The surface this nanobody covers on its target, a DUF4878 domain-containing protein, combines nonpolar helical side chains with neighboring strands and loops that carry several lysines and arginines. None of these binders has been made or assayed, so every structure and outcome here is computed.

Target sequence: MKHLVICSLVLLFISCSQTKNLSPAETATIVAKSFFTKDEPVLKKHTTAEGYSSLITVQNMMPDSDKVIEVEILDEAIDKEIAWVKYKTTYDGKPGVFKLVKDNGQWMVTSKGPRERGPF

Starting nanobody: AVQLQASGGGFVQPGGSLRLSCAASGFDSGPYAIGWFRQAPGKEREFVSAIFFGIEPTYYADSVKGRFTISRDNSKNTVYLQMNSLRAEDTATYYCAALELEGALMFPPIDILYWGQGTQVTVSS

Predicted complex (target, then binder):
Amino acid sequence: MKHLVICSLVLLFISCSQTKNLSPAETATIVAKSFFTKDEPVLKKHTTAEGYSSLITVQNMMPDSDKVIEVEILDEAIDKEIAWVKYKTTYDGKPGVFKLVKDNGQWMVTSKGPRERGPF
Amino acid sequence: AVQLQASGGGFVQPGGSLRLSCAASGFDSGPYAIGWFRQAPGKEREFVSAIFFGIEPTYYADSVKGRFTISRDNSKNTVYLQMNSLRAEDTATYYCAALELEGALMFPPIDILYWGQGTQVTVSS
Repeated sequence: MKHLVICSLVLLFISCSQTKNLSPAETATIVAKSFFTKDEPVLKKHTTAEGYSSLITVQNMMPDSDKVIEVEILDEAIDKEIAWVKYKTTYDGKPGVFKLVKDNGQWMVTSKGPRERGPF
Repeated sequence: AVQLQASGGGFVQPGGSLRLSCAASGFDSGPYAIGWFRQAPGKEREFVSAIFFGIEPTYYADSVKGRFTISRDNSKNTVYLQMNSLRAEDTATYYCAALELEGALMFPPIDILYWGQGTQVTVSS
């Protein structure tokens, strides 16, 4: 009886901590890291279909890197169900911007228009 | 506005050659990279080759290495894909895509991606 309840709680915690309740900044960190390390399953899990398609296209137009990729969040702005995250990585130290939307309670990196940078 | 015009497709026998062109215009700070992609009917679009407009090297998909060469002509603002030793599996619509430089410091520029219209390459006996 008590062991079945413990197992159920552990499964709920694992599920909640890995996919739901992530902040826009936490989501952006996962997406940036998976993008530069070419971890496509993780990238796909945290992007909209449009976001994934755009990021894979950009990823294919980039040189490979053997560096360990570290991500630094520079700024975050949330406006209702849209969020913007400014970040940089150790790939080249230059800032990037993600647009995120909330889909079924989960922040997901999505496509944005050319030169669309939100508040940044 | 940024415009990309892909051209140079056609019909060719196996073992033949074609040269595709991607004429690019309308960039404020210039392109960061221009790449070629292809899509056969019923398949997903796949990467072919890319060239960077800085000091970075060219890049090729494994399936085309040694057969395809990407280059650019700064005087015409045009990128070329020389395709040699063509095979039936190279049959596809070929598209060029560009990443624009965004201001002074944006790399990699997520979602500053532009697409040209496709050009058909058919390799058949």

Residues are numbered sequentially along each chain, without an antibody scheme. At the start, the binder's framework and CDR2 lie against target T57 and N60 through P63, its CDR3 reaches from target F35 to P95 and K112, and its D28 and E100 form salt bridges with target R115. Each round modifies the best design so far.

Q: What does G103P + P108L do in CDR3?

A: The pair is predicted to boost binding and is kept. Binder P108 only grazes target Y87, whereas L108 rests against F36, Y87, K94 and P95 and forms a backbone hydrogen bond with P95. Binder P103 adds contact with target R115. Leucine offers nonpolar reach and a backbone NH that proline lacks, though either swap could be responsible.

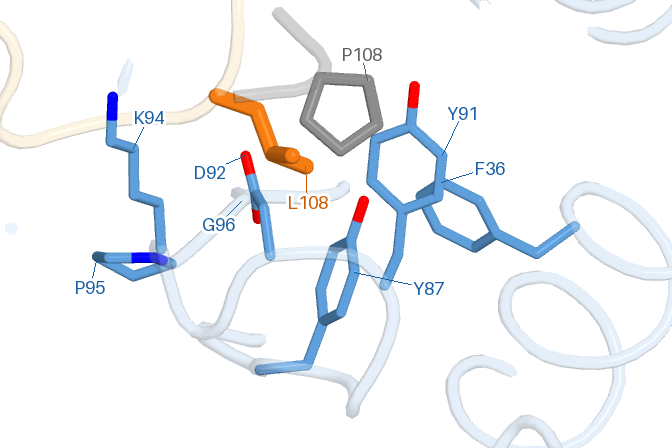
P108L is shown with the old side chain in gray, the new one in orange, and target residues including F36, Y87 and P95 in blue. The close-ups each come from a single predicted structure, whose polar contacts are dashed; the description keeps to bonds found in a majority of the models.

Q: How does M106S + F107I + I110A fare in the same loop?

A: It is computed to be favorable and carries forward. Binder S106 hydrogen-bonds to target D92 and the P95 backbone, where methionine made only glancing contact. Binder 107 leaves target P95 and R117 for M62 and Y91, plausible partners for isoleucine, and its backbone bonds to D92. Binder 110 makes little contact before or after.

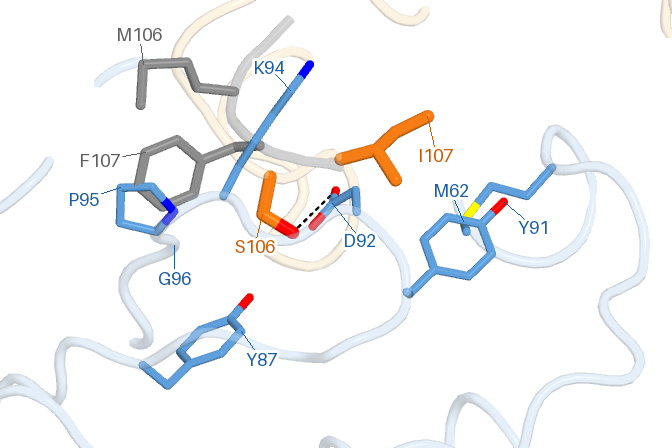
F107I and M106S appear near target M62, Y91, D92 and P95, with the old binder laid onto the new pose.

Q: What about A98Y + L99V + S106L, also in CDR3?

A: This variant is expected to be a much weaker binder and is dropped. It cannot be placed reliably on the target, so its contacts are unknown. Leucine lacks the hydroxyl that binder S106 offers target D92, and valine shortens a side chain touching target V58 and M61, but neither explanation is established.

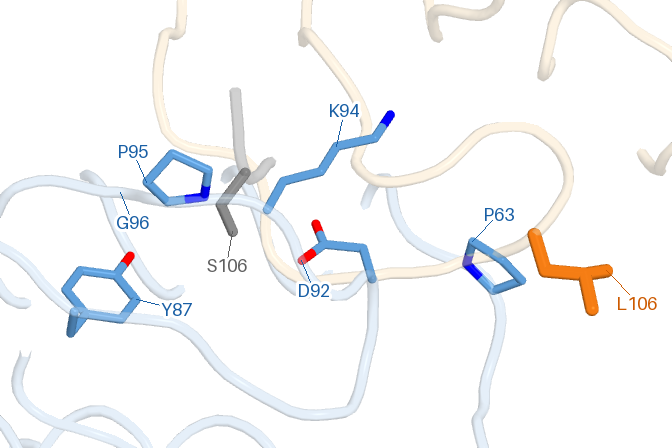
S106L is laid onto the earlier design's pose beside target D92, K94 and P95.

Q: What happens with G35L alone in CDR1?

A: The swap is predicted to destabilize the complex severely, so glycine stays. Binder G35 just brushes target M61. No dependable pose emerges for the variant; one possibility is that this position has no room for leucine.

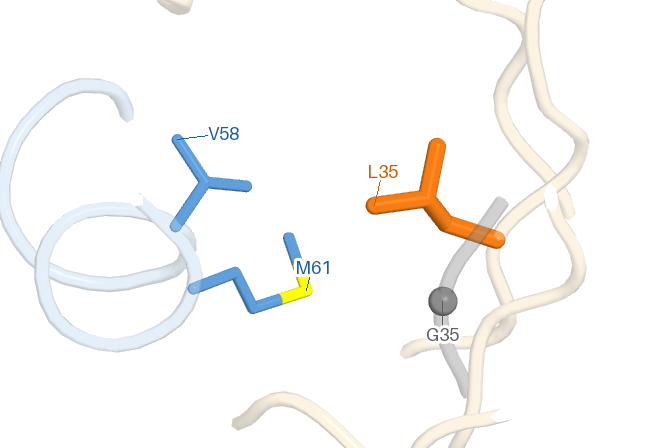
G35L is shown with target V58 and M61.

Q: How does D111I in CDR3 affect the complex?

A: It is predicted to diminish binding sharply and is discarded. Binder D111 forms salt bridges with target K112 and R117 and a backbone hydrogen bond with R115. Isoleucine trades these for contact with target V58, suggesting that nonpolar packing is a poor replacement for a negative charge beside this basic loop.

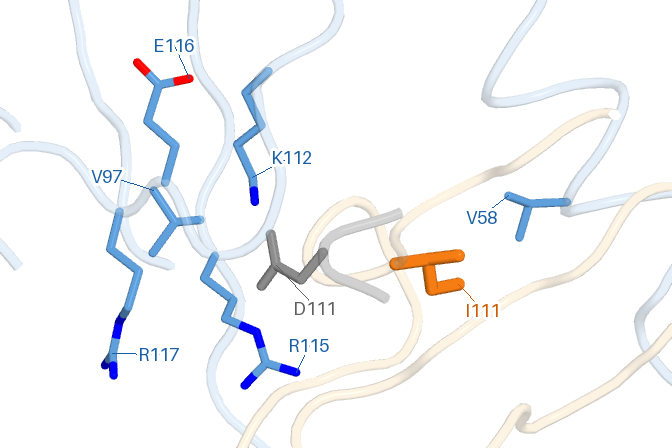
D111I is shown with target V58, K112, R115 and R117.

Q: What comes of D28W + A98Y, in CDR1 and CDR3?

A: The combination is computed to be highly unfavorable and is not kept. Tryptophan cannot reproduce the salt bridge from binder D28 to target R115, and tyrosine adds bulk where binder A98 skims target M61. The pose is uncertain, as in the earlier round containing A98Y, which casts suspicion on that swap without isolating it.

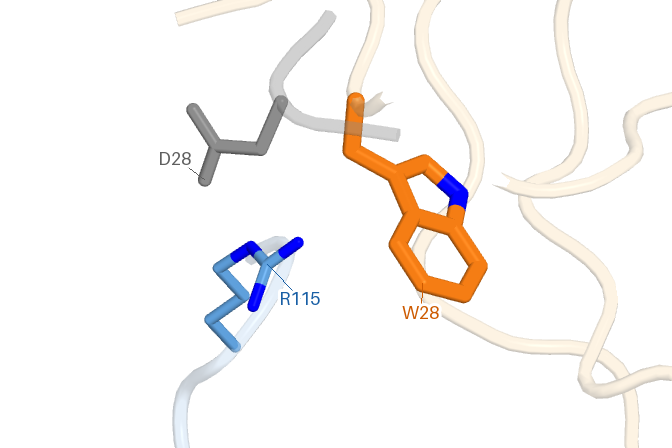
D28W is laid onto the earlier design's pose beside target R115.

Q: And A97Y + E102N + L105Y in CDR3?

A: A far weaker binder is expected, so the best design so far stands. Before the swaps, binder A97 touches target M61 and binder E102 pairs with target R115. Crowding and lost charge are both plausible, but there is no trustworthy pose to check them against.

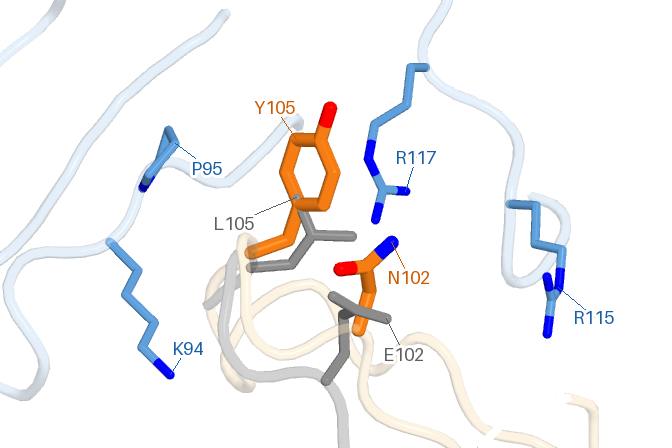
L105Y and E102N appear with target K94, P95, R115 and R117.

Q: What is the effect of the CDR3 pair E100Y + I107Y?

A: It is predicted to diminish binding and is set aside. Binder 100 loses its salt bridge with target R115 and finds no steady partner. Binder 107 gives up target M62, Y91 and D92 for P95, which the original phenylalanine also touched. An aromatic ring may fit poorly where isoleucine sits.

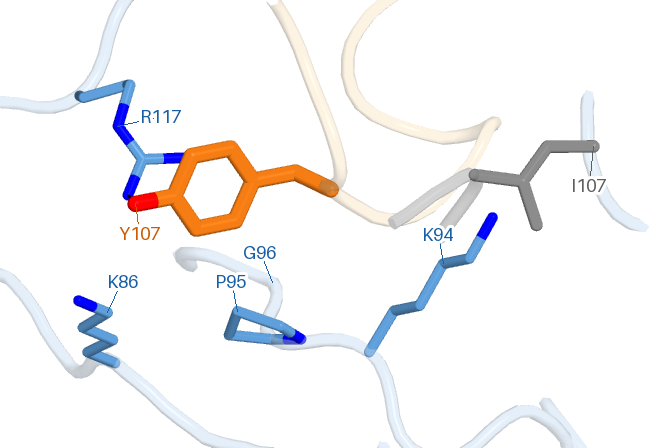
I107Y appears near target K94, P95 and R117, with the old binder laid onto the new pose.

Q: How does Y59N + L99Y + E100Y fare across CDR2 and CDR3?

A: Predicted binding is essentially unchanged, and the swaps are not adopted. Binder N59 retains hydrogen bonds to the target backbone at N60 and M61 and adds one at M62. Binder Y99 keeps target V58 but loses M61, while binder Y100 forfeits the salt bridge to target R115. Gains and losses may cancel.

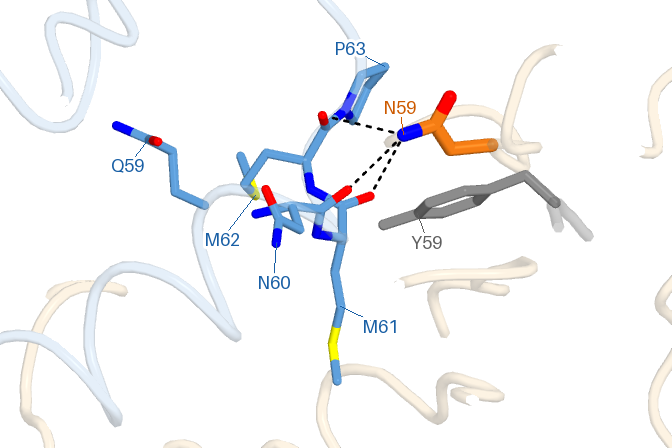
Y59N is shown along target Q59 through P63.

Q: What does P109D do by itself in CDR3?

A: It is predicted to stabilize the complex and is kept. Binder P109 lies against target Y87 and F98. Aspartate instead touches target G96, hydrogen-bonds to the V97 backbone and forms salt bridges with K112 and R117. A second carboxylate near binder D111 probably suits this positive patch.

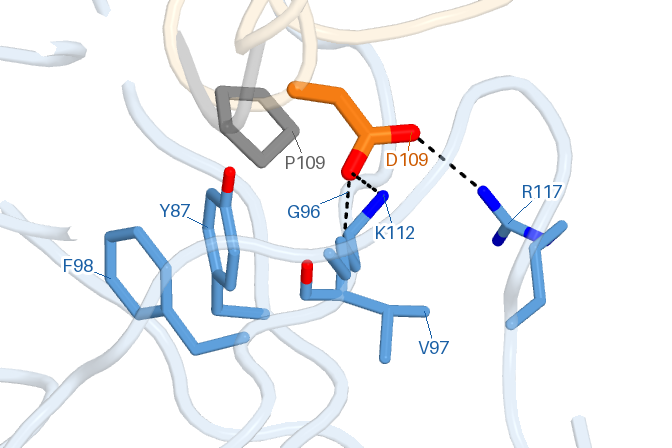
P109D is shown with target G96, V97, K112 and R117.

Q: What follows from F52W + L105R, in CDR2 and CDR3?

A: The result is expected to be a stronger binder and becomes the best design so far. Binder 52 shifts from target M61 and P63 to M61 and M62, and bonds to the M61 backbone, as tryptophan's ring NH allows. Binder R105 lies against target R117, which leucine only grazed. Those like charges should repel, but a regained salt bridge from binder E102 to R117 may compensate. Neither swap is tested alone.

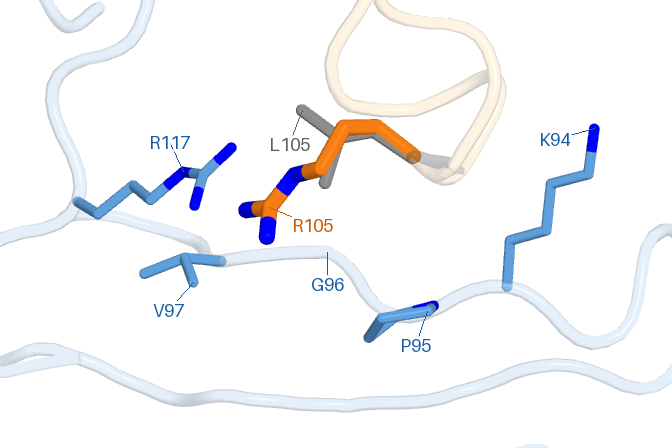
L105R is shown with target K94, P95 and R117.

Q: What about W52G + D109N in the same two loops?

A: These swaps are predicted to destabilize the complex greatly and are dropped. Glycine loses the tryptophan's contacts with target M61 and M62. Binder N109 preserves hydrogen bonds to target Y87 and V97 but lacks the salt bridge to K112. Lost packing, lost charge or both could matter.

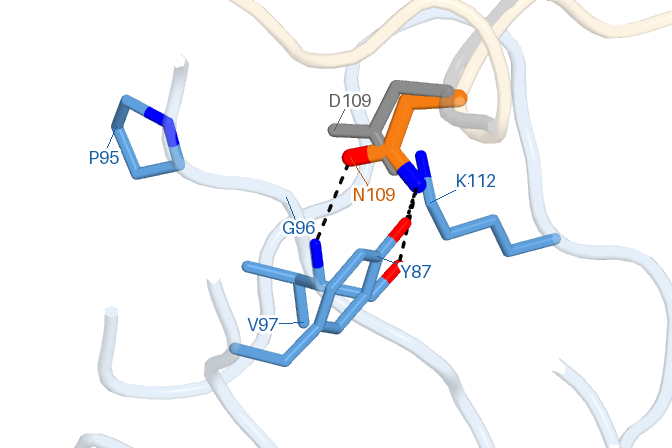
D109N is shown with target Y87, V97 and K112.

Q: How does the complex respond to I107E in CDR3?

A: The swap is computed to be strongly unfavorable, and isoleucine stays. Binder I107 now nestles among target F36, V58, M62 and Y91. Of these, glutamate keeps only Y91, adding a hydrogen bond to it. That bond apparently cannot repay the lost packing and the cost of a charge in nonpolar surroundings.

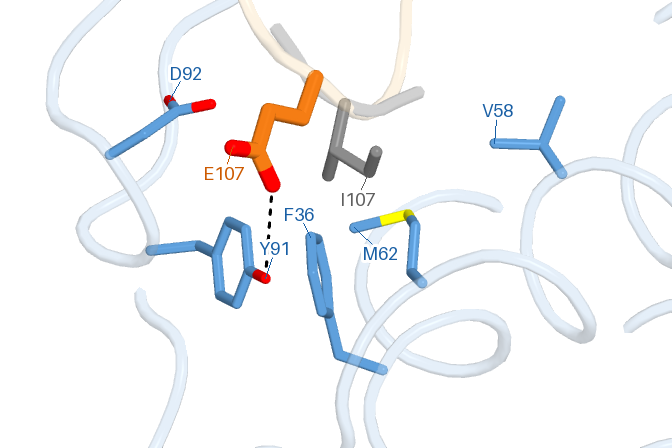
I107E is shown with target F36, V58, M62 and Y91.

Q: What does A104Y + S106N + I107T bring to CDR3?

A: It is predicted to diminish binding greatly and is discarded. Binder Y104, like alanine, hardly reaches the target, while N106 and T107 add hydrogen bonds to target K94 and D92, respectively. However, threonine loses target F36, V58 and Y91, again suggesting that nonpolar packing matters more here than extra polar contacts.

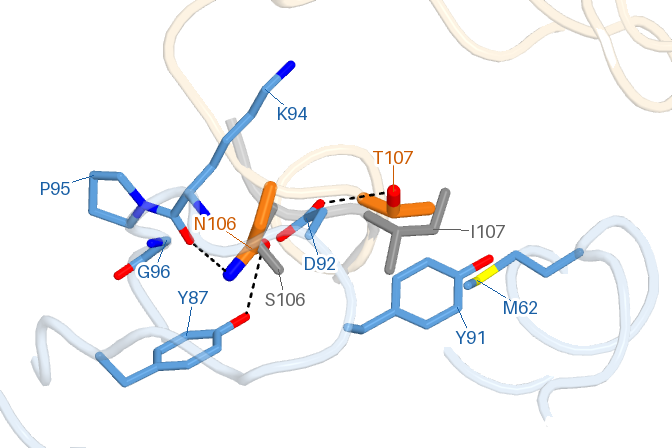
S106N and I107T appear with target M62, Y91, D92 and K94.

Q: And S106Y + D109S in that loop?

A: This is expected to be a much weaker binder and is not kept. Binder 106 loses its contact with target Y87 and its backbone bond to P95. Serine at binder 109, short and neutral, loses the hydrogen bonds to target Y87 and V97 and the salt bridge to K112. Both swaps may loosen the loop's hold.

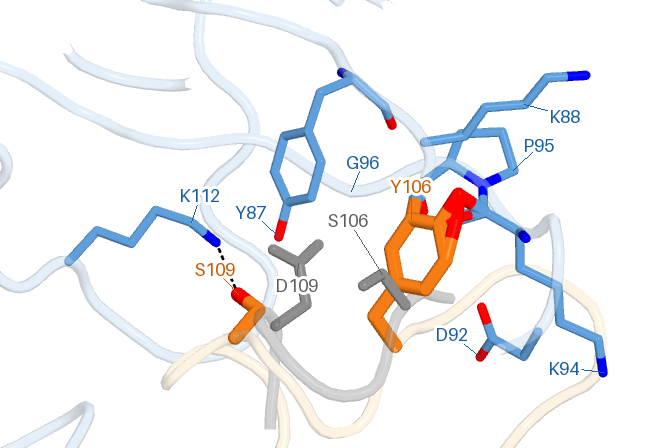
S106Y and D109S appear with target Y87, P95 and K112.

Q: What happens with I34M + I107V + D109N, spanning CDR1 and CDR3?

A: The set is computed to be very unfavorable and is dropped. Binder 34 scarcely meets target M61 either way. Binder V107 loses only target V58, while binder N109 again keeps its hydrogen bonds without the bridge to target K112. The repeated pattern points to the charge at 109, although D109N never appears alone.

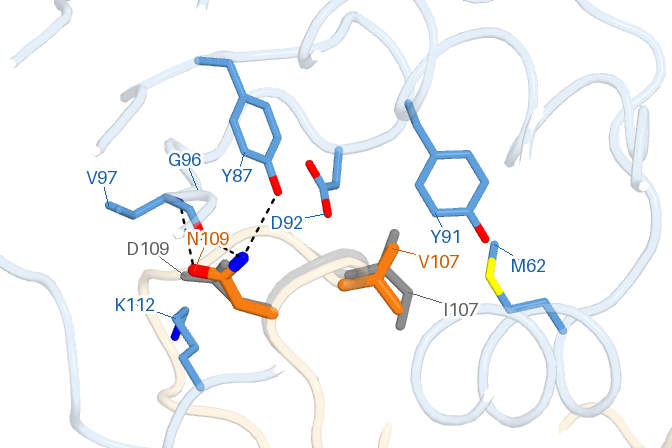
I107V and D109N appear with target M62, Y91, V97 and K112.

Q: How does A50V + R105P + I112W fare in CDR2 and CDR3?

A: It is predicted to destabilize the complex markedly and is set aside. Binder V50 still touches target M61, binder P105 loses target R117, and binder 112 moves from target T57 to P114 and R115. Bonds from binder E102 to target R117 and binder P103 to target K94 also disappear, perhaps because the loop changes shape.

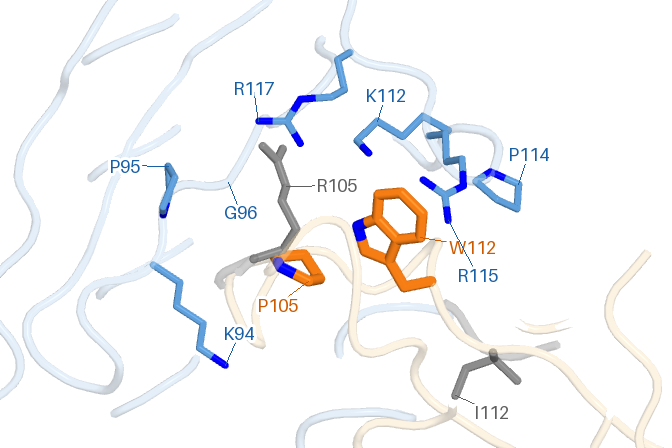
R105P and I112W appear with target K94, P114, R115 and R117.

Q: What does L99I do near the base of CDR3?

A: It is predicted to boost binding and is kept. Leucine touches target V58 and M61, whereas isoleucine touches only V58, so the contacts do not explain the gain.

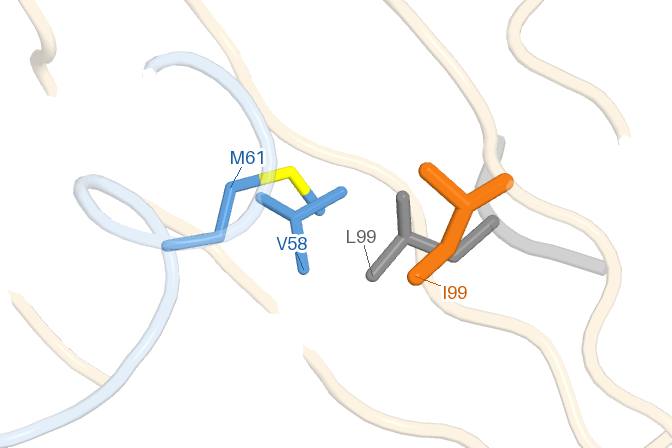
L99I is shown with target V58 and M61.

The best design overall carries F52W + L99I + G103P + L105R + M106S + F107I + P108L + P109D + I110A and is expected to be a far stronger binder than the starting nanobody. Its interface is modelled with confidence.

Final nanobody: AVQLQASGGGFVQPGGSLRLSCAASGFDSGPYAIGWFRQAPGKEREFVSAIWFGIEPTYYADSVKGRFTISRDNSKNTVYLQMNSLRAEDTATYYCAAIELEPARSILDADILYWGQGTQVTVSS

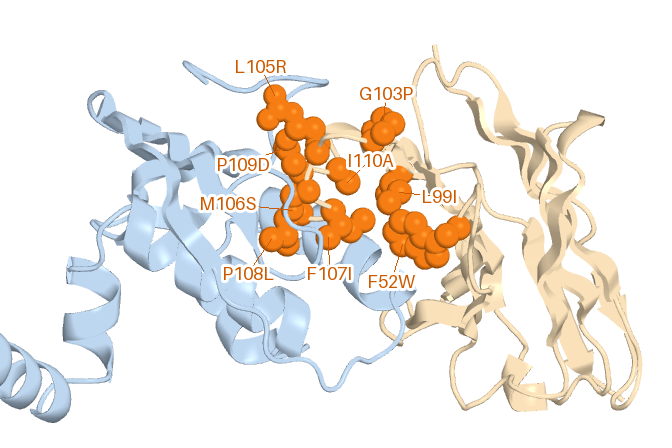
The whole final complex shows the target in pale blue and the binder in pale orange, with side chains that differ from the start as orange spheres.

Against this target, the predictions favor a CDR3 with aliphatic side chains next to acidic ones. Binder I107 fits among target F36, V58, M62 and Y91, and binder L108 covers target A32, F35, F36, Y87 and F98. Aspartates at binder 109 and 111 pair with target K112, the latter also with R117. Single swaps support I107, D109 and D111 most directly, along with I99 against target V58.

Around that core, the favored design sets binder D28, E100 and E102 against target R115, and uses a small S106 whose backbone bonds to target P95. Aromatic binder residues F37, F47, W52, Y59 and W115 cover the target from T57 to P63.

The predictions argue against removing the charge at binder 111, adding a negative one at 107, or putting leucine at 35. With less certainty, because those swaps come in combinations, they also discourage neutralizing 109, a smaller or aromatic residue at 107, glycine at 52, and bulky side chains at 97, 98 or 106.